A nanobody against an antibiotic biosynthesis monooxygenase

The starting design is a nanobody that sits against a mostly helical face of an antibiotic biosynthesis monooxygenase from a Steroidobacteraceae bacterium. All structures and binding changes described here are computational predictions, unconfirmed by measurement.

Target sequence: MYRIVWEYDVRPEQITQFEQVYSSEGLWAQFFRNSADYIGTELFRATGETRRYITLDRWRSRAAYEAFRKTFAADYAHLDEWCERLVEHERTLGVTDDGKD

Starting binder: QVQLAETGGGLVQPGGARTLSCAASESLNDFISVGWYRQAPGKPRELVAEIILSWYLLYGDSLKGRFTISRDNAANTVNLQMNNLAPEDTALYYCNAFRVRDGLGVDYWGQGTQVTVSS

This is the structural model for those sequences.
Amino acid sequence: MYRIVWEYDVRPEQITQFEQVYSSEGLWAQFFRNSADYIGTELFRATGETRRYITLDRWRSRAAYEAFRKTFAADYAHLDEWCERLVEHERTLGVTDDGKD
Amino acid sequence: QVQLAETGGGLVQPGGARTLSCAASESLNDFISVGWYRQAPGKPRELVAEIILSWYLLYGDSLKGRFTISRDNAANTVNLQMNNLAPEDTALYYCNAFRVRDGLGVDYWGQGTQVTVSS
């Protein structure tokens, strides 16, 4: 199991759109479903008044995720560019890999 | 130069329906996203609906369920069907298209078409 954790500071006026796009049934989840090795995405909102969100993406393996990135590189880059309008900042918090390579 | 031309605005009674159309001077396939935004007097411009990568439909929160976005590839138009219109839907409606040029995201905007819902 390969897990990727992202953190986002979301623009205040874009919270509704961000939640739709980054939800477990949103744009990214639907895009990742082009791979049979994609397991799912969970979206978490920090409590209180912050505009901070965390996603947890789950893939069967690191190799599966990296193969997806290579195969769909152009669309991935276009989605990243479009999504910049939703967030002020994004960063990877970390990855976990319990697979055997 | 990319040109976006909106049509279909006008005066409508509460509960009424209207279809807006946006004709693009270049193929809609040249854009990462195409869609509709609106701006009411004294308010910021807000998303109404957008088609991303030709397959993902994104709607503004307060508009979900009443508005439907579609594209007509033969006519090269992006269309907004608006149903059950209310006075709060009164706004200038803008067509938008987005793509990357020379590594930079670029938005193109139409002139806008006014929709006025009388009370």

Numbering runs sequentially along each chain, with no antibody scheme. The binder's I32, S33, E50, I52, L58 and F98 surround the target's W82. CDR2 also covers the target's L27, Q30 and F31, while CDR3 faces its charged E81 and R85. Every replacement below is in the binder.

The first candidate changes L to P at position 58 and F to L at 98. It is predicted to bind far less strongly than the running best, initially the starting design. L58 lay against the target's Q17, Q20, V21 and W82, and F98 against E81, W82 and R85. No reliable pose emerges. Proline may distort the backbone, and leucine offers less surface than a ring, but their effects cannot be separated.

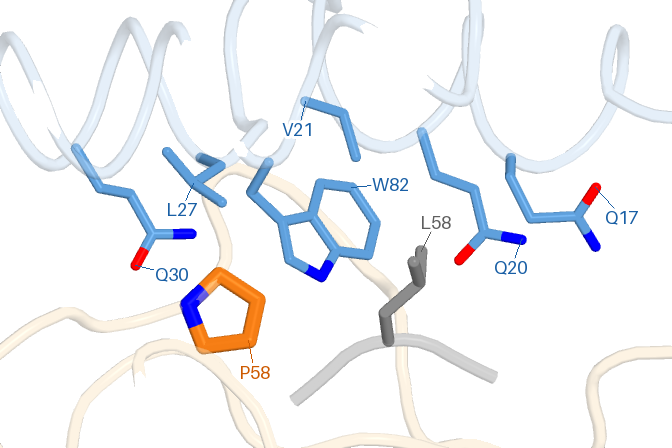
L to P at 58, overlaid on the earlier pose near Q17, Q20, V21 and W82, with the old side chain gray, the new orange and target residues blue. These views use one predicted model apiece and draw its polar contacts as dashes; the text goes by what most predictions agree on, which may be fewer bonds.

With D to N at position 30 and G to F at 105, we'd expect weaker binding than the running best's. Position 30 makes no lasting contact either way. G105 only grazed the target's E81, whereas F105 rests against E84. The binder's L53 gains the target's H78, but its F98 loses E81. A nonpolar ring may be a poor partner for these acidic residues.

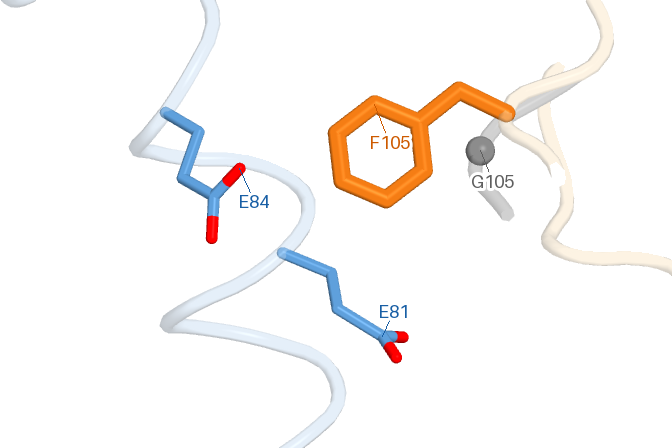
G to F at 105, beside the target's E81 and E84.

Under L to I at position 53 and Y to H at 59, predicted affinity drops sharply. L53 touched the target's D75 and L79, and Y59 hydrogen-bonded to Q20 through its backbone. The variant cannot be placed with confidence. Histidine could keep that backbone bond and isoleucine is similar to leucine, so the old contacts do not readily explain the loss.

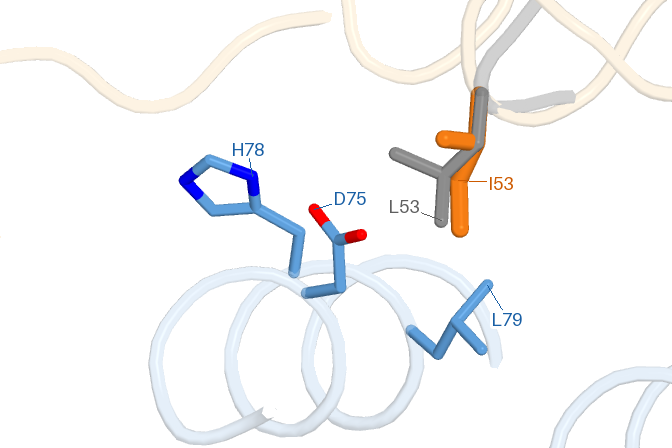
L to I at 53, overlaid on the earlier pose near the target's D75, H78 and L79.

After L to Y at position 53 and Y to V at 56, modelled binding deteriorates greatly. Y56 lay along the target's G26, L27 and Q30 and hydrogen-bonded to the backbone of Q20. With no dependable pose, we can only infer that valine is too short to cover this patch, or that tyrosine crowds the target's D75 and L79.

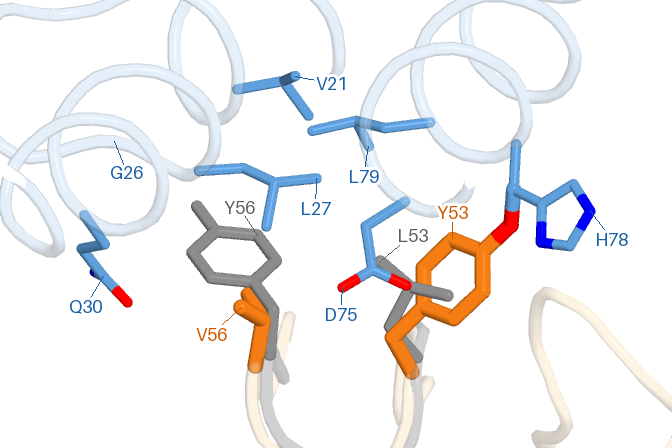
Y to V at 56 and L to Y at 53, with the target's G26, L27, Q30, D75 and L79.

Carrying Y to F at position 56 and V to T at 106, the binder is predicted to bind much like the running best, which stays in place. F56 gives up the hydrogen bond to the target's Q20 but still covers G26, L27 and Q30, suggesting that the ring matters more than the hydroxyl. Position 106 has no stable contact before or after. The binder's V100 picks up the target's H78, and its L58 loses V21.

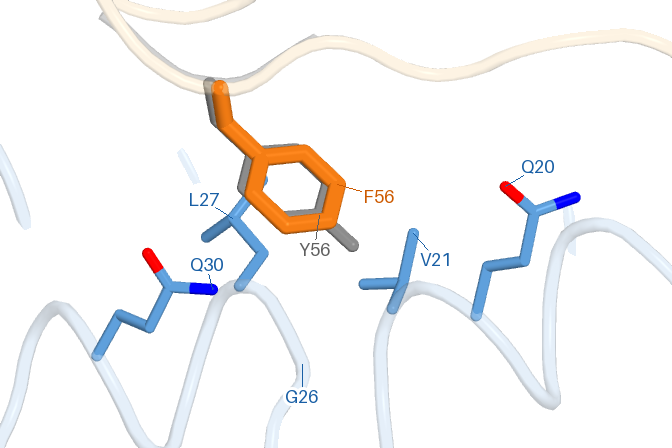
Y to F at 56, with the target's Q20, G26, L27 and Q30.

The next candidate has L to R at position 53 and D to N at 107. In the prediction, it seems to bind much less strongly than the running best. Its pose is unresolved. Arginine puts a long, charged chain where leucine met the target's D75 and L79, and asparagine cannot make the salt bridge that D107 made with R85. This pair alone cannot show which matters.

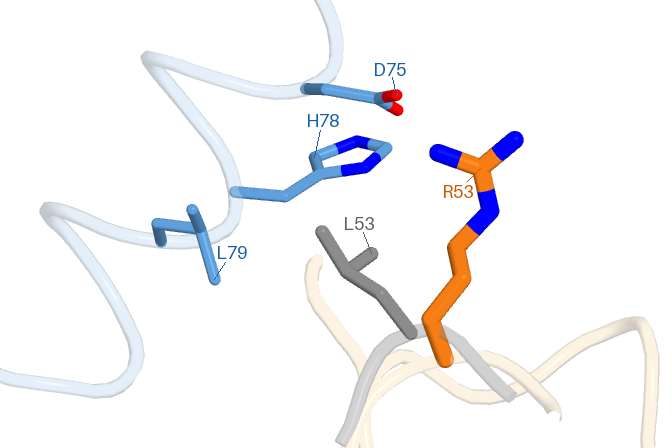
L to R at 53, overlaid on the earlier pose near the target's D75, H78 and L79.

The variant with L to K at position 53 and W to V at 55 is computed to bind far less strongly than the running best. W55 spread across the target's L27, Q30 and F31, a largely hydrophobic patch that valine probably cannot span. Lysine might pair with the target's D75 but is a poor match for L79. No trustworthy pose is available to check either idea.

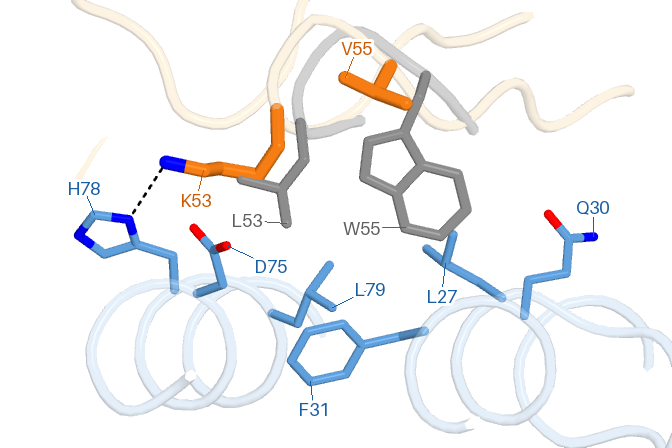
L to K at 53 and W to V at 55, with the target's L27, Q30, F31, D75 and L79.

For Y to R at position 56 with V to L at 100, we'd expect much weaker binding than the running best's. Arginine replaces the ring over the target's G26, L27 and Q30 with a flexible, charged chain, and leucine adds bulk where V100 met E81. Either could disturb the fit, and the model finds no convincing placement.

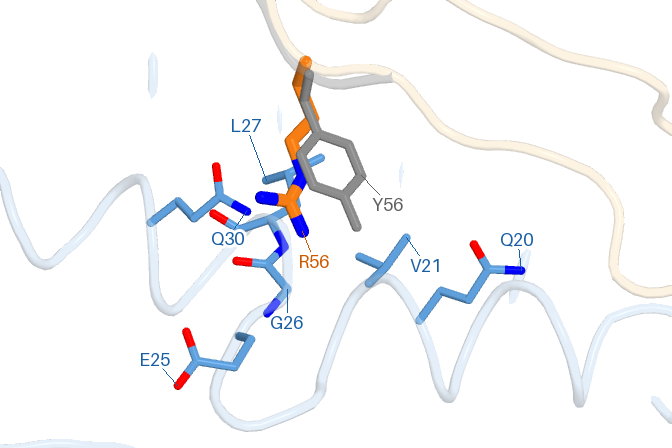
Y to R at 56, overlaid on the earlier pose near the target's G26, L27 and Q30.

Under Y to F at position 56 and G to R at 105, predicted affinity goes up, and this candidate becomes the running best. F56 again keeps the ring contacts without the hydrogen bond. Where glycine scarcely reached the target's E81, R105 forms salt bridges with E81 and E84 and lies against E84. Since F56 appeared earlier without a gain, this charge pairing is the likelier cause, though arginine is not tested alone.

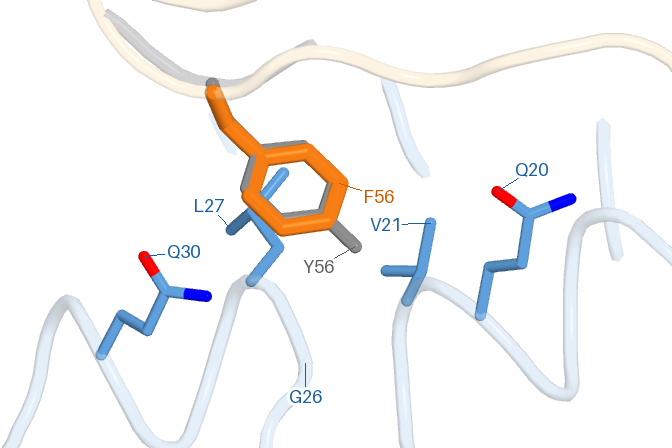
Y to F at 56, with the target's Q20, V21, G26, L27 and Q30.

On this new background, with R to I at position 105 and D to T at 107, modelled binding deteriorates severely. Both positions lose their charge, ruling out the salt bridges from R105 to the target's E81 and E84 and from D107 to R85. The pose is uncertain, and the two losses cannot be weighed separately.

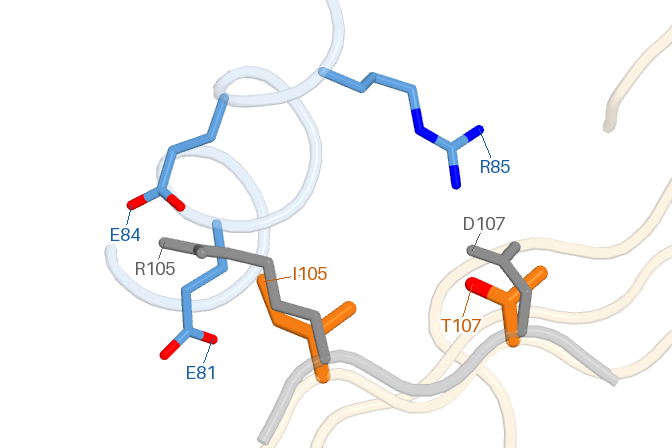
R to I at 105 and D to T at 107, with the target's E81, E84 and R85.

Carrying S to F at position 33 and R to Y at 105, the binder is predicted to bind far worse than the running best. The small S33 hydrogen-bonded to the target's W82. Phenylalanine lacks that hydroxyl and may not fit, while tyrosine offers the target's E81 and E84 no positive charge. No clear pose results.

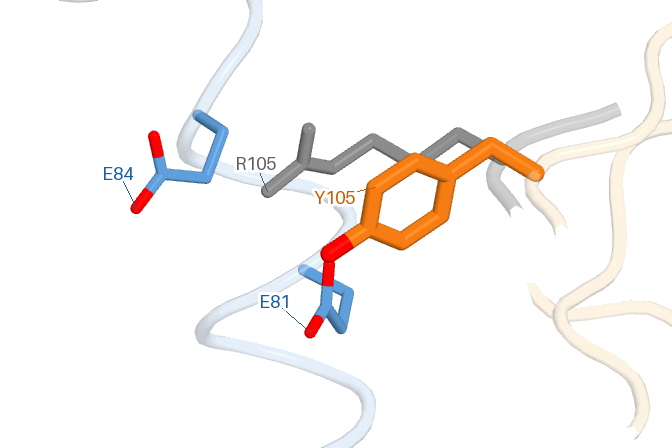
R to Y at 105, overlaid on the earlier pose near the target's E81 and E84.

With L to F at position 53 and R to V at 105, the variant seems, by prediction, to bind far less strongly than the running best. It too lacks a reliable pose. Valine cannot form arginine's salt bridges to the target's E81 and E84, and a rigid ring may sit poorly in leucine's place beside D75 and L79.

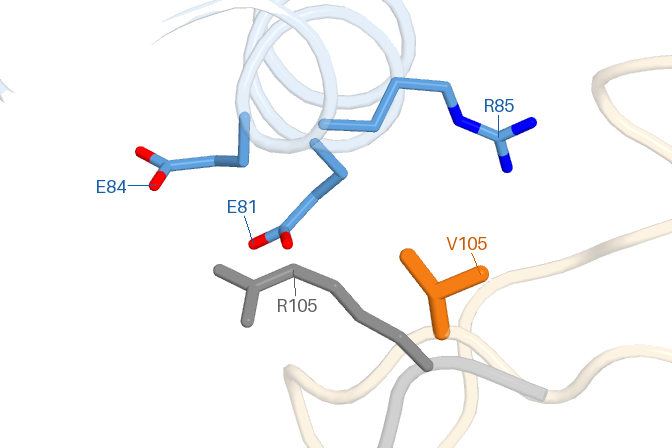
R to V at 105, overlaid on the earlier pose near the target's E81, E84 and R85.

Another candidate combines I to R at position 32 with F to S at 98. Its computed binding is far weaker than the running best's. I32 touched the target's H78 and W82. R32 keeps H78, adds contact and a hydrogen bond with the A74 backbone, and forms a salt bridge with D75, but leaves W82. S98 only brushes H78, giving up F98's contacts with E81, W82 and R85.

Elsewhere, the binder's E50 gains a hydrogen bond to the target's W82 as its S33 loses one. Its L47 and V100 lose the target's Q17 and E81, and its R105 approaches the like-charged R85. The new polar contacts apparently cannot make up for uncovering W82 and these other shifts.

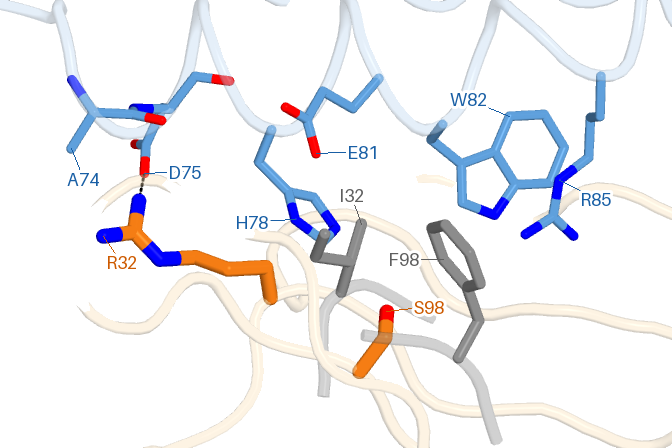
I to R at 32 and F to S at 98, with the target's A74, D75, H78, E81, W82 and R85.

For L to F at position 58 with R to K at 105, we'd expect binding well below the running best's. K105 retains arginine's contacts with the target's E81 and E84. F58 keeps Q17 and Q20 but loses leucine's contact with W82, and the binder's Y59 loses its backbone hydrogen bond to Q20. This points toward a poor fit for the larger ring, without clearing lysine.

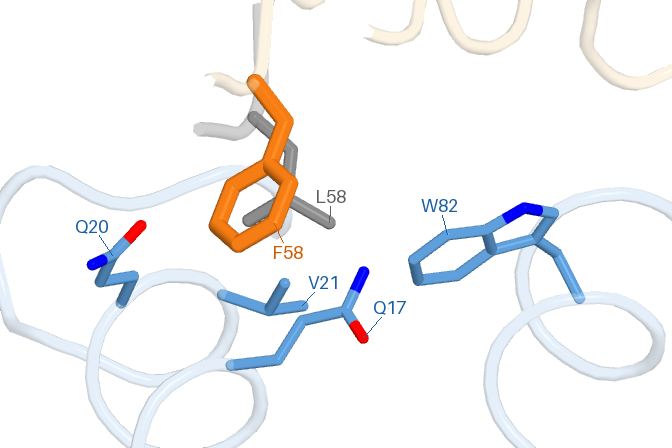
L to F at 58, with the target's Q17, Q20, V21 and W82.

Under I to H at position 32 and S to Y at 33, predicted affinity falls steeply. I32 supplied nonpolar contact with the target's H78 and W82, and S33 a hydrogen bond to W82. Adjacent rings may overcrowd this spot, though the pose is too doubtful to tell.

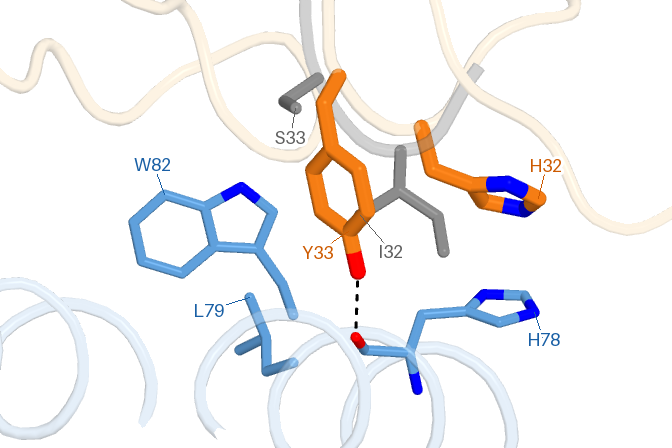
S to Y at 33 and I to H at 32, with the target's H78, L79 and W82.

After L to V at position 104 and D to N at 107, modelled binding improves, making this candidate the running best. Position 104 has no persistent contact in either form, and N107 trades the salt bridge with the target's R85 for a faint touch. The contacts do not explain the gain. That bridge does appear dispensable here, which shifts suspicion for the earlier losses involving position 107 toward R53 and I105.

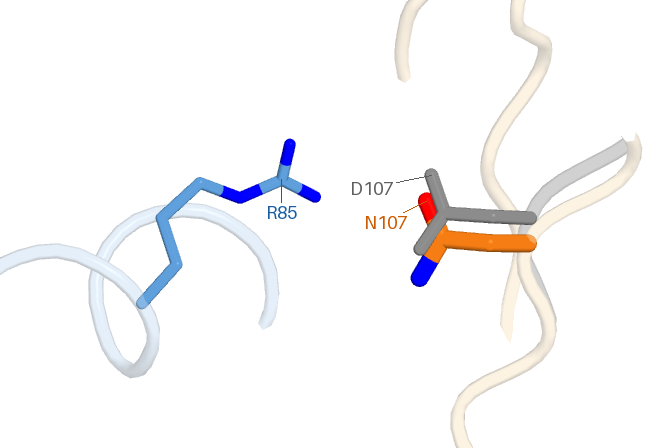
D to N at 107, beside the target's R85.

This design is the best overall, carrying F56, V104, R105 and N107. It is predicted to bind much better than the start, with a confidently modelled interface in which R105 pairs with the target's E81 and rests against E84.

Final binder: QVQLAETGGGLVQPGGARTLSCAASESLNDFISVGWYRQAPGKPRELVAEIILSWFLLYGDSLKGRFTISRDNAANTVNLQMNNLAPEDTALYYCNAFRVRDGVRVNYWGQGTQVTVSS

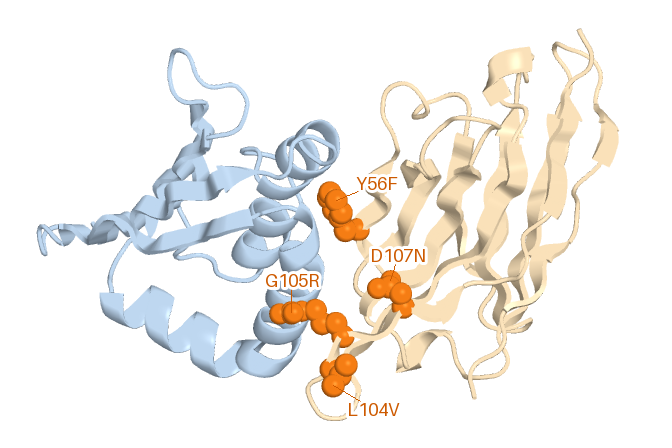
The final complex, target pale blue and binder pale orange, with side chains that differ from the start as orange spheres.

The predictions favor a binder that keeps the target's W82 enclosed, with nonpolar I32, I52, L58 and F98, a small hydrogen-bonding S33, and E50, which also pairs with the target's R85. They favor aromatic rings at binder positions 55 and 56 over the target's L27 and Q30, with the hydroxyl at 56 optional. Leucine remains the choice at 53, where every alternative came with a large predicted loss, and the backbone at 59 should stay within reach of the target's Q20. At 105 they favor arginine facing the target's E81 and E84, while 107 need not be acidic.

The changes to avoid are rings at binder position 33, proline or a ring at 58, loss of the rings at 55, 56 or 98, uncharged side chains at 105, and polar contacts gained at the expense of the target's W82. Because every candidate carries paired replacements, each single-position preference remains an inference.